The surface covered by the binder lay along a helix of bacterial small ribosomal subunit protein uS10 and extended onto a neighbouring strand. It offered a mixture of aliphatic, polar and charged side chains to a nanobody of 116 residues.

The target sequence was: MAGQKIRIRLKSYDHEVIDQSAKKIVETVTNAGATVVGPVPLPTEKNVFCVIRSPHKYKDSREHFEMRTHKRLIDIVDSDPEGRGLPDAH

The starting nanobody was: QVQLQESGGGLVQPGGSLRLSCAASGDISSILLMGWYRQSPGKQRELVATIISDGRTLHVYSVKGRFTISRENAKNAWYLQMNSLKPEDTGVYYCHALRETARDSWGQGTQVTVSS

Predicted structure:
Amino acid sequence: MAGQKIRIRLKSYDHEVIDQSAKKIVETVTNAGATVVGPVPLPTEKNVFCVIRSPHKYKDSREHFEMRTHKRLIDIVDSDPEGRGLPDAH
Amino acid sequence: QVQLQESGGGLVQPGGSLRLSCAASGDISSILLMGWYRQSPGKQRELVATIISDGRTLHVYSVKGRFTISRENAKNAWYLQMNSLKPEDTGVYYCHALRETARDSWGQGTQVTVSS
Repeated sequence: MAGQKIRIRLKSYDHEVIDQSAKKIVETVTNAGATVVGPVPLPTEKNVFCVIRSPHKYKDSREHFEMRTHKRLIDIVDSDPEGRGLPDAH
Repeated sequence: QVQLQESGGGLVQPGGSLRLSCAASGDISSILLMGWYRQSPGKQRELVATIISDGRTLHVYSVKGRFTISRENAKNAWYLQMNSLKPEDTGVYYCHALRETARDSWGQGTQVTVSS
């Protein structure tokens, strides 16, 4: 792994929101003159939950729900963000 | 929802210093990054500096070495220390936060005027 990286990990249950957030982070960081690698999708985390949909009819009346946690990785490649020797014109 | 309150603006002479403060309240845990923007009359709002969620900072080239953004987690506050101020730094400075919902929150702005 060459040089220093700043690594941002994003999580969201909504893939459209996570992509919007990633885009805004990339724009902000690029405007600050840093180089961005990503966003890179990471494996989606899956959680299965068991809840009772009809709590008043027999104790075994249950349903299963799946929640997906989407993840993105953004690397900011800038070992000297305050004193870059070569300005990045974006 | 996150609410941002700026303070610390004012009139200073060239070469002077000023420290802006931004206090955050509301759903603070949802903030992915925050920053300071500025807007000169007749120009678009431009980024000055930002803090990424892990606490590391980035500054635009025009303010590097003069401005320092910082965070005080215990107070949910962010600061912009501005040194060696120049007349071109004049403008309204806005505190900004990007939330997990991909929505921006802005402060009301604080005027900074650098004039001899």

All structures and binding effects described here were computed, and none was measured. Residues are numbered sequentially along each chain, without an antibody numbering scheme. In each round, a script made one or more substitutions in the template, meaning the best design up to that point.

Round 1 changed Asp104 to Thr in the binder's CDR3, where the aspartate had formed a salt bridge with target Lys24. Following this substitution, the target was predicted to be bound less well than by the template, which was retained. No reliable bound arrangement emerged, plausibly because a neutral threonine could not replace the carboxylate as a partner for the lysine.

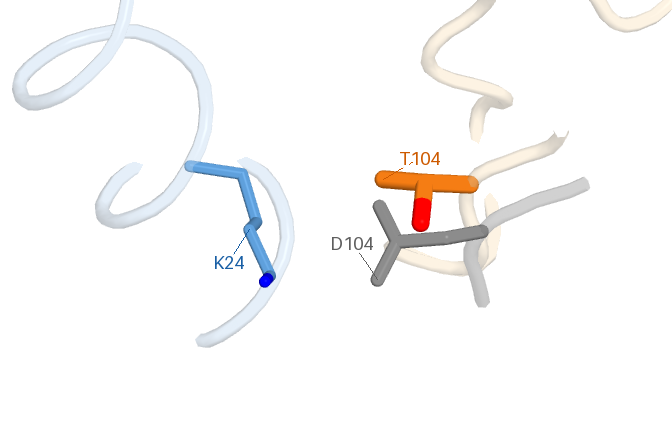
Asp104 to Thr is shown near target Lys24, with the old side chain in gray, the new one in orange and the target residue in blue. These views use one predicted model apiece and draw its polar contacts as dashes; the text goes by what most predictions agree on, which may be fewer bonds.

Round 2 changed Thr57 to Gln in CDR2, at a position without a persistent target contact. In short, binding was likely unchanged, and the template stood. The glutamine found no steady partner either, which may explain the tolerance, although binder Leu58 lost its contacts with target Ala32 and Ala34.

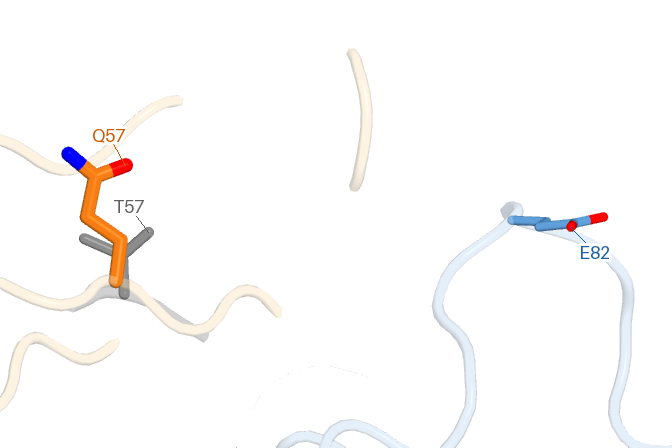
Thr57 to Gln is shown with target Glu82.

Round 3 changed Leu32 to His in CDR1, replacing a side chain that had rested against target Leu10. This binder was expected to hold the target more avidly than the template, and it became the new template. His32 lay against Ile25 of the target helix instead, suggesting that a flat, partly polar ring suited this spot better than a branched hydrocarbon.

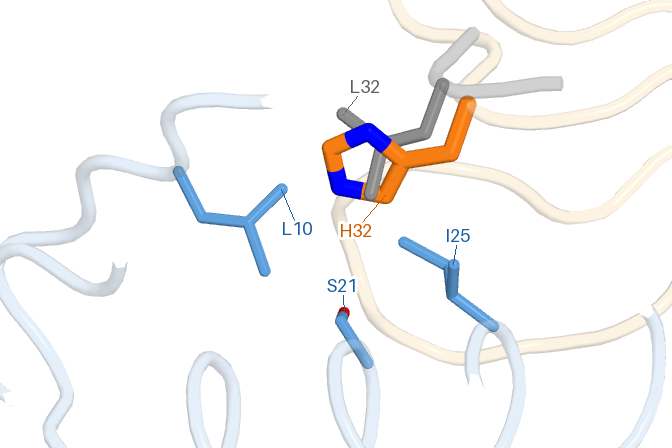
Leu32 to His is shown with target Leu10, Ser21 and Ile25.

Round 4 changed Arg56 to Ser in CDR2, where the arginine had leaned on target Ile6. The prediction was a probable improvement, and the serine was carried forward. Ser56 kept the Ile6 contact, while Lys64 of the binder framework gained a salt bridge with target Asp78. Removing a long, charged side chain may have let the nanobody settle more favorably against the target strands.

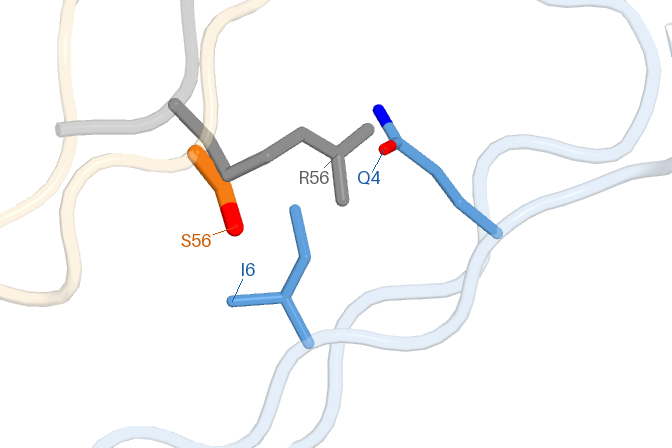
Arg56 to Ser is shown with target Gln4 and Ile6.

Round 5 changed Ile52 to Met, at a CDR2 position in contact with target Ile6 and Ile8. After this substitution, the target was predicted to be bound about as well as before, so isoleucine stayed. Methionine reached the same residues, and one hydrophobic side chain apparently stood in for the other.

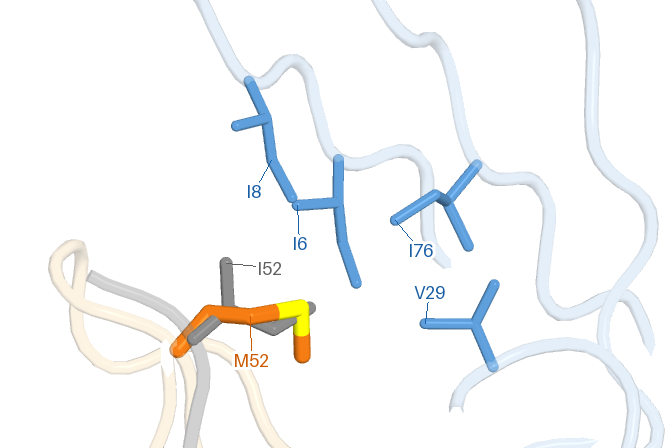
Ile52 to Met is shown among target Ile6, Ile8, Val29 and Ile76.

Round 6 changed Leu58 to Asp in CDR2, where the leucine had nestled against target Val29, Ala32 and Asp78. In brief, binding was likely worse, and the variant was set aside. The modelled binder adopted a different pose, with Asp58 touching target Pro43 and forming a salt bridge with target Lys71. A carboxylate was probably ill suited to the original site, which was largely nonpolar and already held an acid.

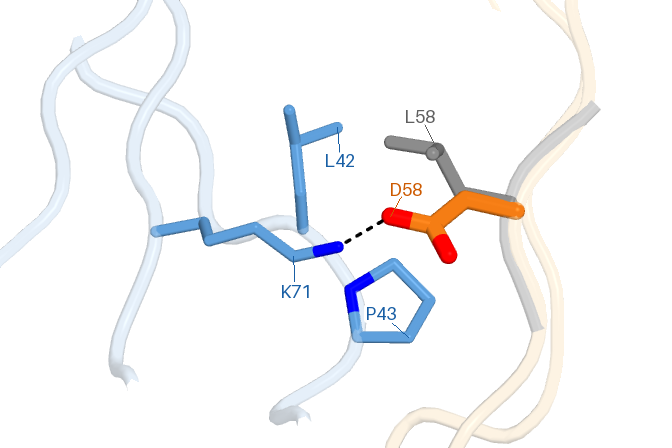
Leu58 to Asp is shown with target Leu42, Pro43 and Lys71, the old binder being superimposed on the new pose.

Round 7 changed Thr50 to Asn in CDR2, where the threonine had sat against target Thr28. The resulting binder was expected to bind far less avidly than the template and was discarded. It could not be placed on the target with confidence. The compact, methyl-bearing threonine may have provided a fit that the more polar amide could not.

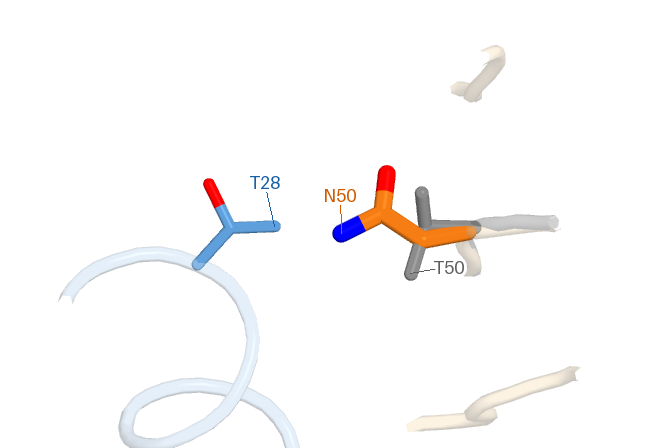
Thr50 to Asn is shown beside target Thr28, with the variant overlaid on the template's pose.

Round 8 changed Leu98 to Gly in CDR3, removing a side chain that had lain along target Lys24. The prediction was a probable severe impairment, and leucine was kept. No dependable complex was obtained. Glycine presumably left the hydrocarbon portion of the lysine uncovered, and it may also have loosened the loop.

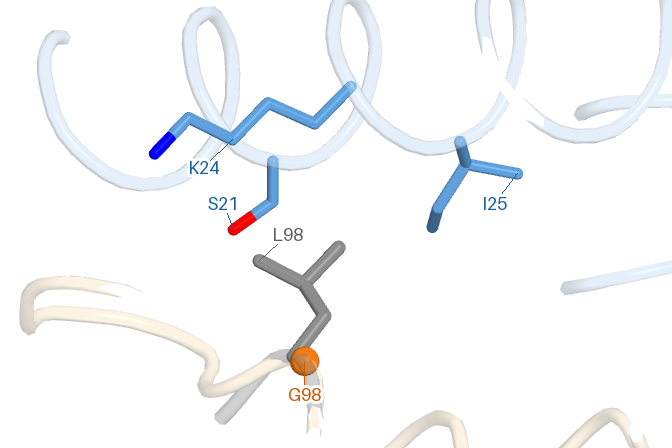
Leu98 to Gly is shown with target Ser21, Lys24 and Ile25, with the variant overlaid on the template's pose.

Round 9 changed Ala102 to His in CDR3. The alanine had fitted against target Gln20 and Ser21 and made a backbone hydrogen bond to target Lys24. Following the substitution, the target was predicted to be bound far more weakly, and the template was unchanged. The variant had no well-defined position on the target, perhaps because the ring was too large for so close an approach to the helix.

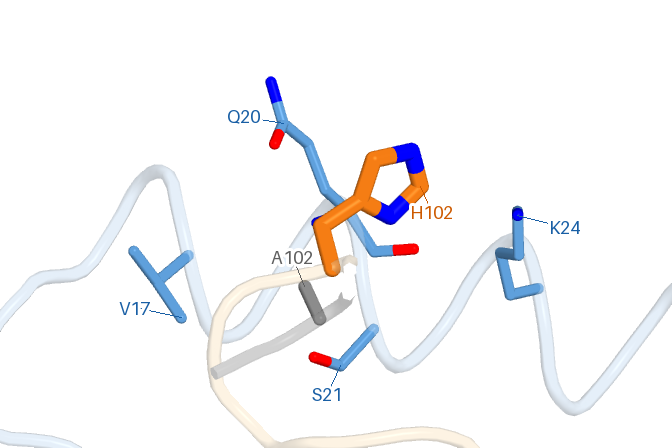
Ala102 to His is shown with target Val17, Gln20, Ser21 and Lys24.

Round 10 changed Ala102 to Thr, at the same contact with target Gln20, Ser21 and Lys24. Put briefly, binding was likely much worse, and alanine remained. The binding mode was again unresolved. Together with the histidine result, this suggested that there was little room here even for a small branched side chain.

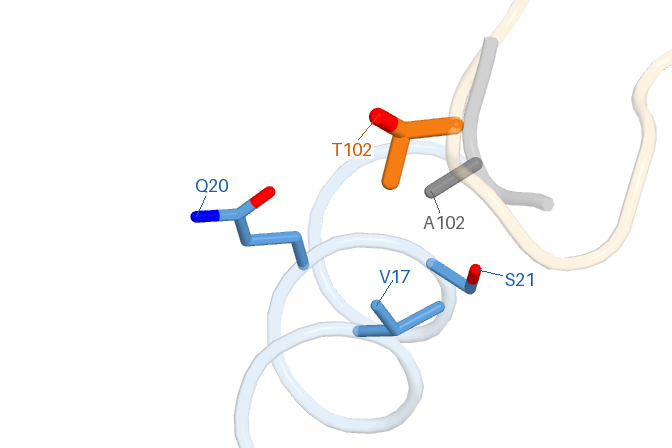
Ala102 to Thr is shown with target Val17, Gln20 and Ser21.

Round 11 combined Leu33 to Phe, Ser56 to Pro and Leu98 to Ala. On the target, Leu33 of CDR1 had touched Ile25 and Thr28, Ser56 had touched Ile6, and Leu98 had touched Lys24. This binder was expected to bind far less avidly than the template and was not kept. No trustworthy pose was found. Crowding at position 33, a constrained backbone at 56 and lost packing at 98 were all possible causes, but they could not be separated.

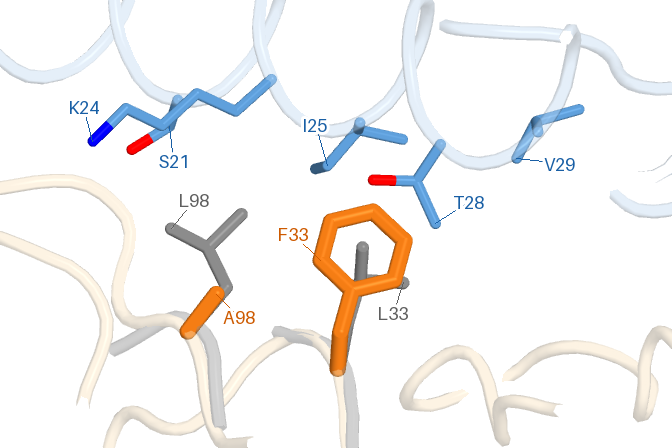
Leu33 to Phe and Leu98 to Ala are shown with target Lys24, Ile25 and Thr28, with the variant overlaid on the template's pose.

Round 12 combined Thr50 to His, Ile52 to Val and Leu98 to Tyr, replacing the respective partners of target Thr28, of Ile6 and Ile8, and of Lys24. A large impairment was probable according to the model, and the template stood. The variant could not be positioned reliably. Aromatic rings at positions 50 and 98 may have crowded the helix, although no single substitution could be blamed.

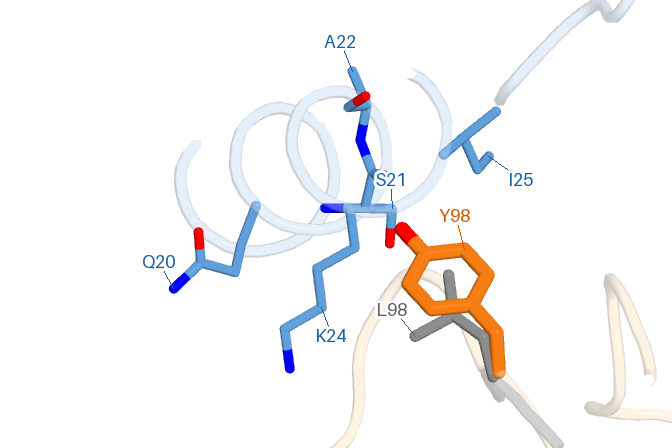
Leu98 to Tyr is shown with target Ser21, Lys24 and Ile25, with the variant overlaid on the template's pose.

Round 13 combined Asp54 to Leu in CDR2 with Thr101 to Asn and Asp104 to Trp in CDR3. Asp54 and Thr101 had only grazed target Ile6 and Val17, respectively, whereas Asp104 had paired with target Lys24. With these substitutions, the target was predicted to be bound far less well, and none was retained. No convincing complex emerged. Loss of the salt bridge was a plausible contributor, given round 1, but its share remained unknown.

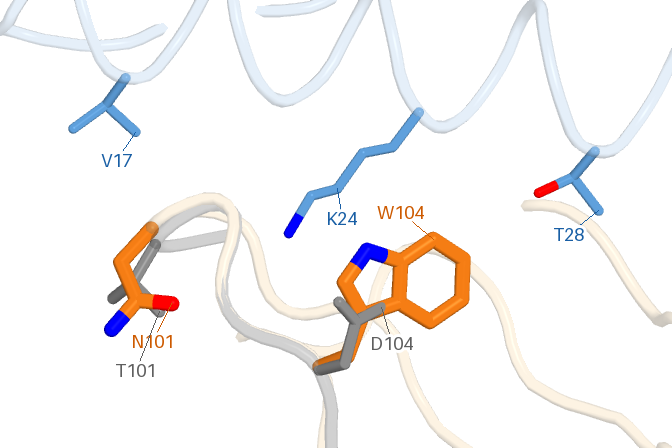
Asp104 to Trp and Thr101 to Asn are shown with target Val17, Lys24 and Thr28.

Round 14 combined Ser30 to Arg in CDR1 with Ile52 to Leu and Asp54 to Asn. Ser30 had lacked a steady partner, Ile52 had met target Ile6 and Ile8, and Asp54 had brushed Ile6. In short, binding was likely better, and all three substitutions entered the template. Leu52 kept the earlier contacts and also reached target Val29, Asn54 settled against target Ile8, and binder His32 gained a hydrogen bond to target Ser21. Arg30 made no lasting contact. Leucine may have bridged strand and helix more fully, and a neutral amide may have suited the nonpolar strand residues, but the gain could be assigned only to the set.

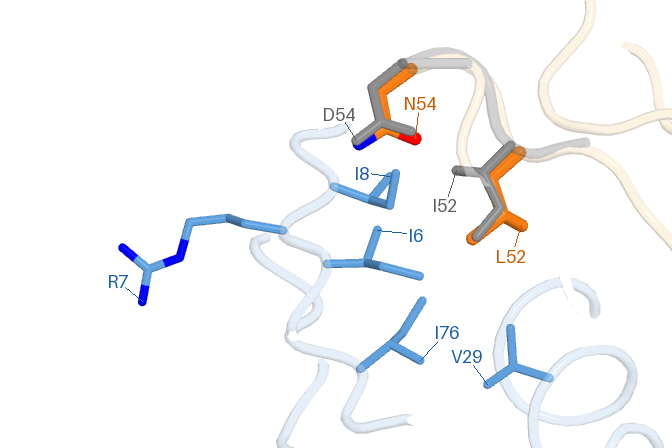
Ile52 to Leu and Asp54 to Asn are shown with target Ile6, Ile8 and Val29.

Round 15 changed Arg103 to Glu in CDR3, where the arginine had made only glancing contact with target Lys24. This binder was expected to bind about as avidly as the template, which kept its arginine. The glutamate formed no stable contact, so the charge reversal probably lay too far to the edge of the interface to matter.

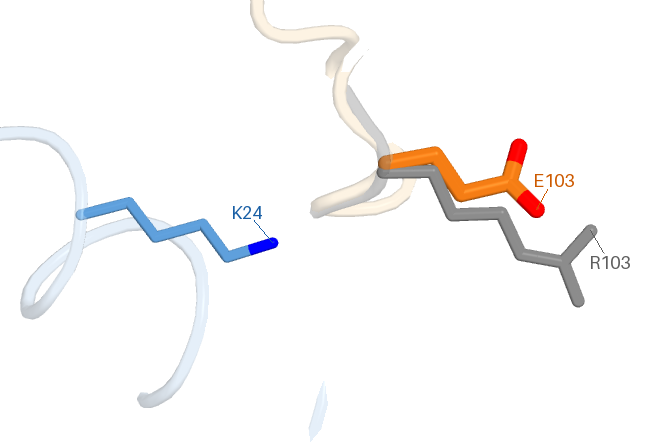
Arg103 to Glu is shown with target Lys24.

Round 16 combined Leu33 to Val, Leu98 to Pro and Arg103 to Ile. Leu33 had covered target Ile25 and Thr28, while Leu98 had rested on target Lys24 and Arg103 had skimmed it. The computed outcome was a probable large impairment, and the variant was dropped. Its placement on the target was uncertain. Proline may have distorted CDR3 and valine may have fallen short of the helix, though neither effect was isolated.

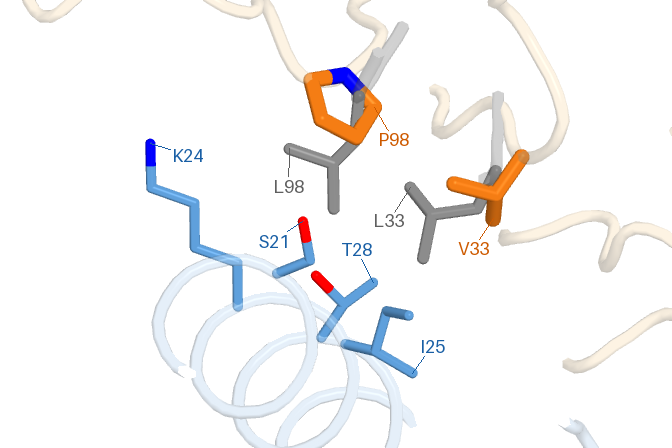
Leu98 to Pro and Leu33 to Val are shown with target Lys24, Ile25 and Thr28, with the variant overlaid on the template's pose.

The best design overall came from round 14 and carried Ser30 to Arg, Leu32 to His, Ile52 to Leu, Asp54 to Asn and Arg56 to Ser. It was predicted to bind far better than the starting nanobody, although its interface was modelled with only moderate confidence.

Its sequence was: QVQLQESGGGLVQPGGSLRLSCAASGDISRIHLMGWYRQSPGKQRELVATILSNGSTLHVYSVKGRFTISRENAKNAWYLQMNSLKPEDTGVYYCHALRETARDSWGQGTQVTVSS

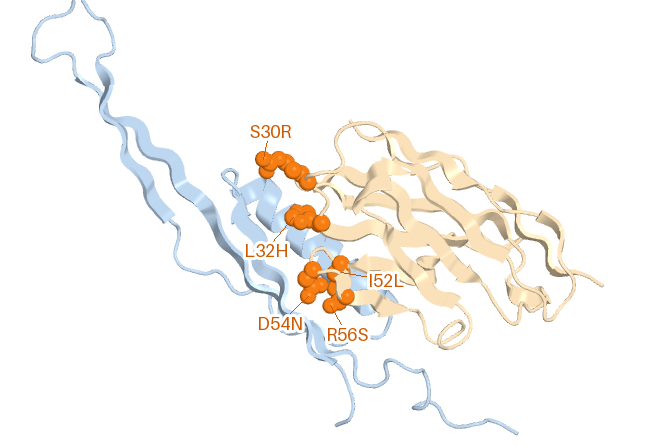
The whole final complex is shown with the target in pale blue, the binder in pale orange and the side chains that differ from the start as orange spheres.

Along the target helix, the predictions favored a close fit around Lys24, with an acid at binder position 104, a leucine at 98 and a small alanine at 102. They also favored histidine at 32 against target Ser21 and Ile25, and a compact threonine at 50 against target Thr28, which binder Leu33 and Leu47 covered as well. Between helix and strands, the preferred design placed aliphatic side chains at 52 and 58 against target Ile6, Ile8, Val29 and Ala32. Small neutral residues at 54 and 56 flanked this patch, and binder Lys64 paired with target Asp78. Positions 57 and 103 tolerated the single substitutions tried. The predictions argued against removing the acid at 104, stripping the side chain from 98, enlarging 102, placing an amide at 50 or introducing a negative charge at 58.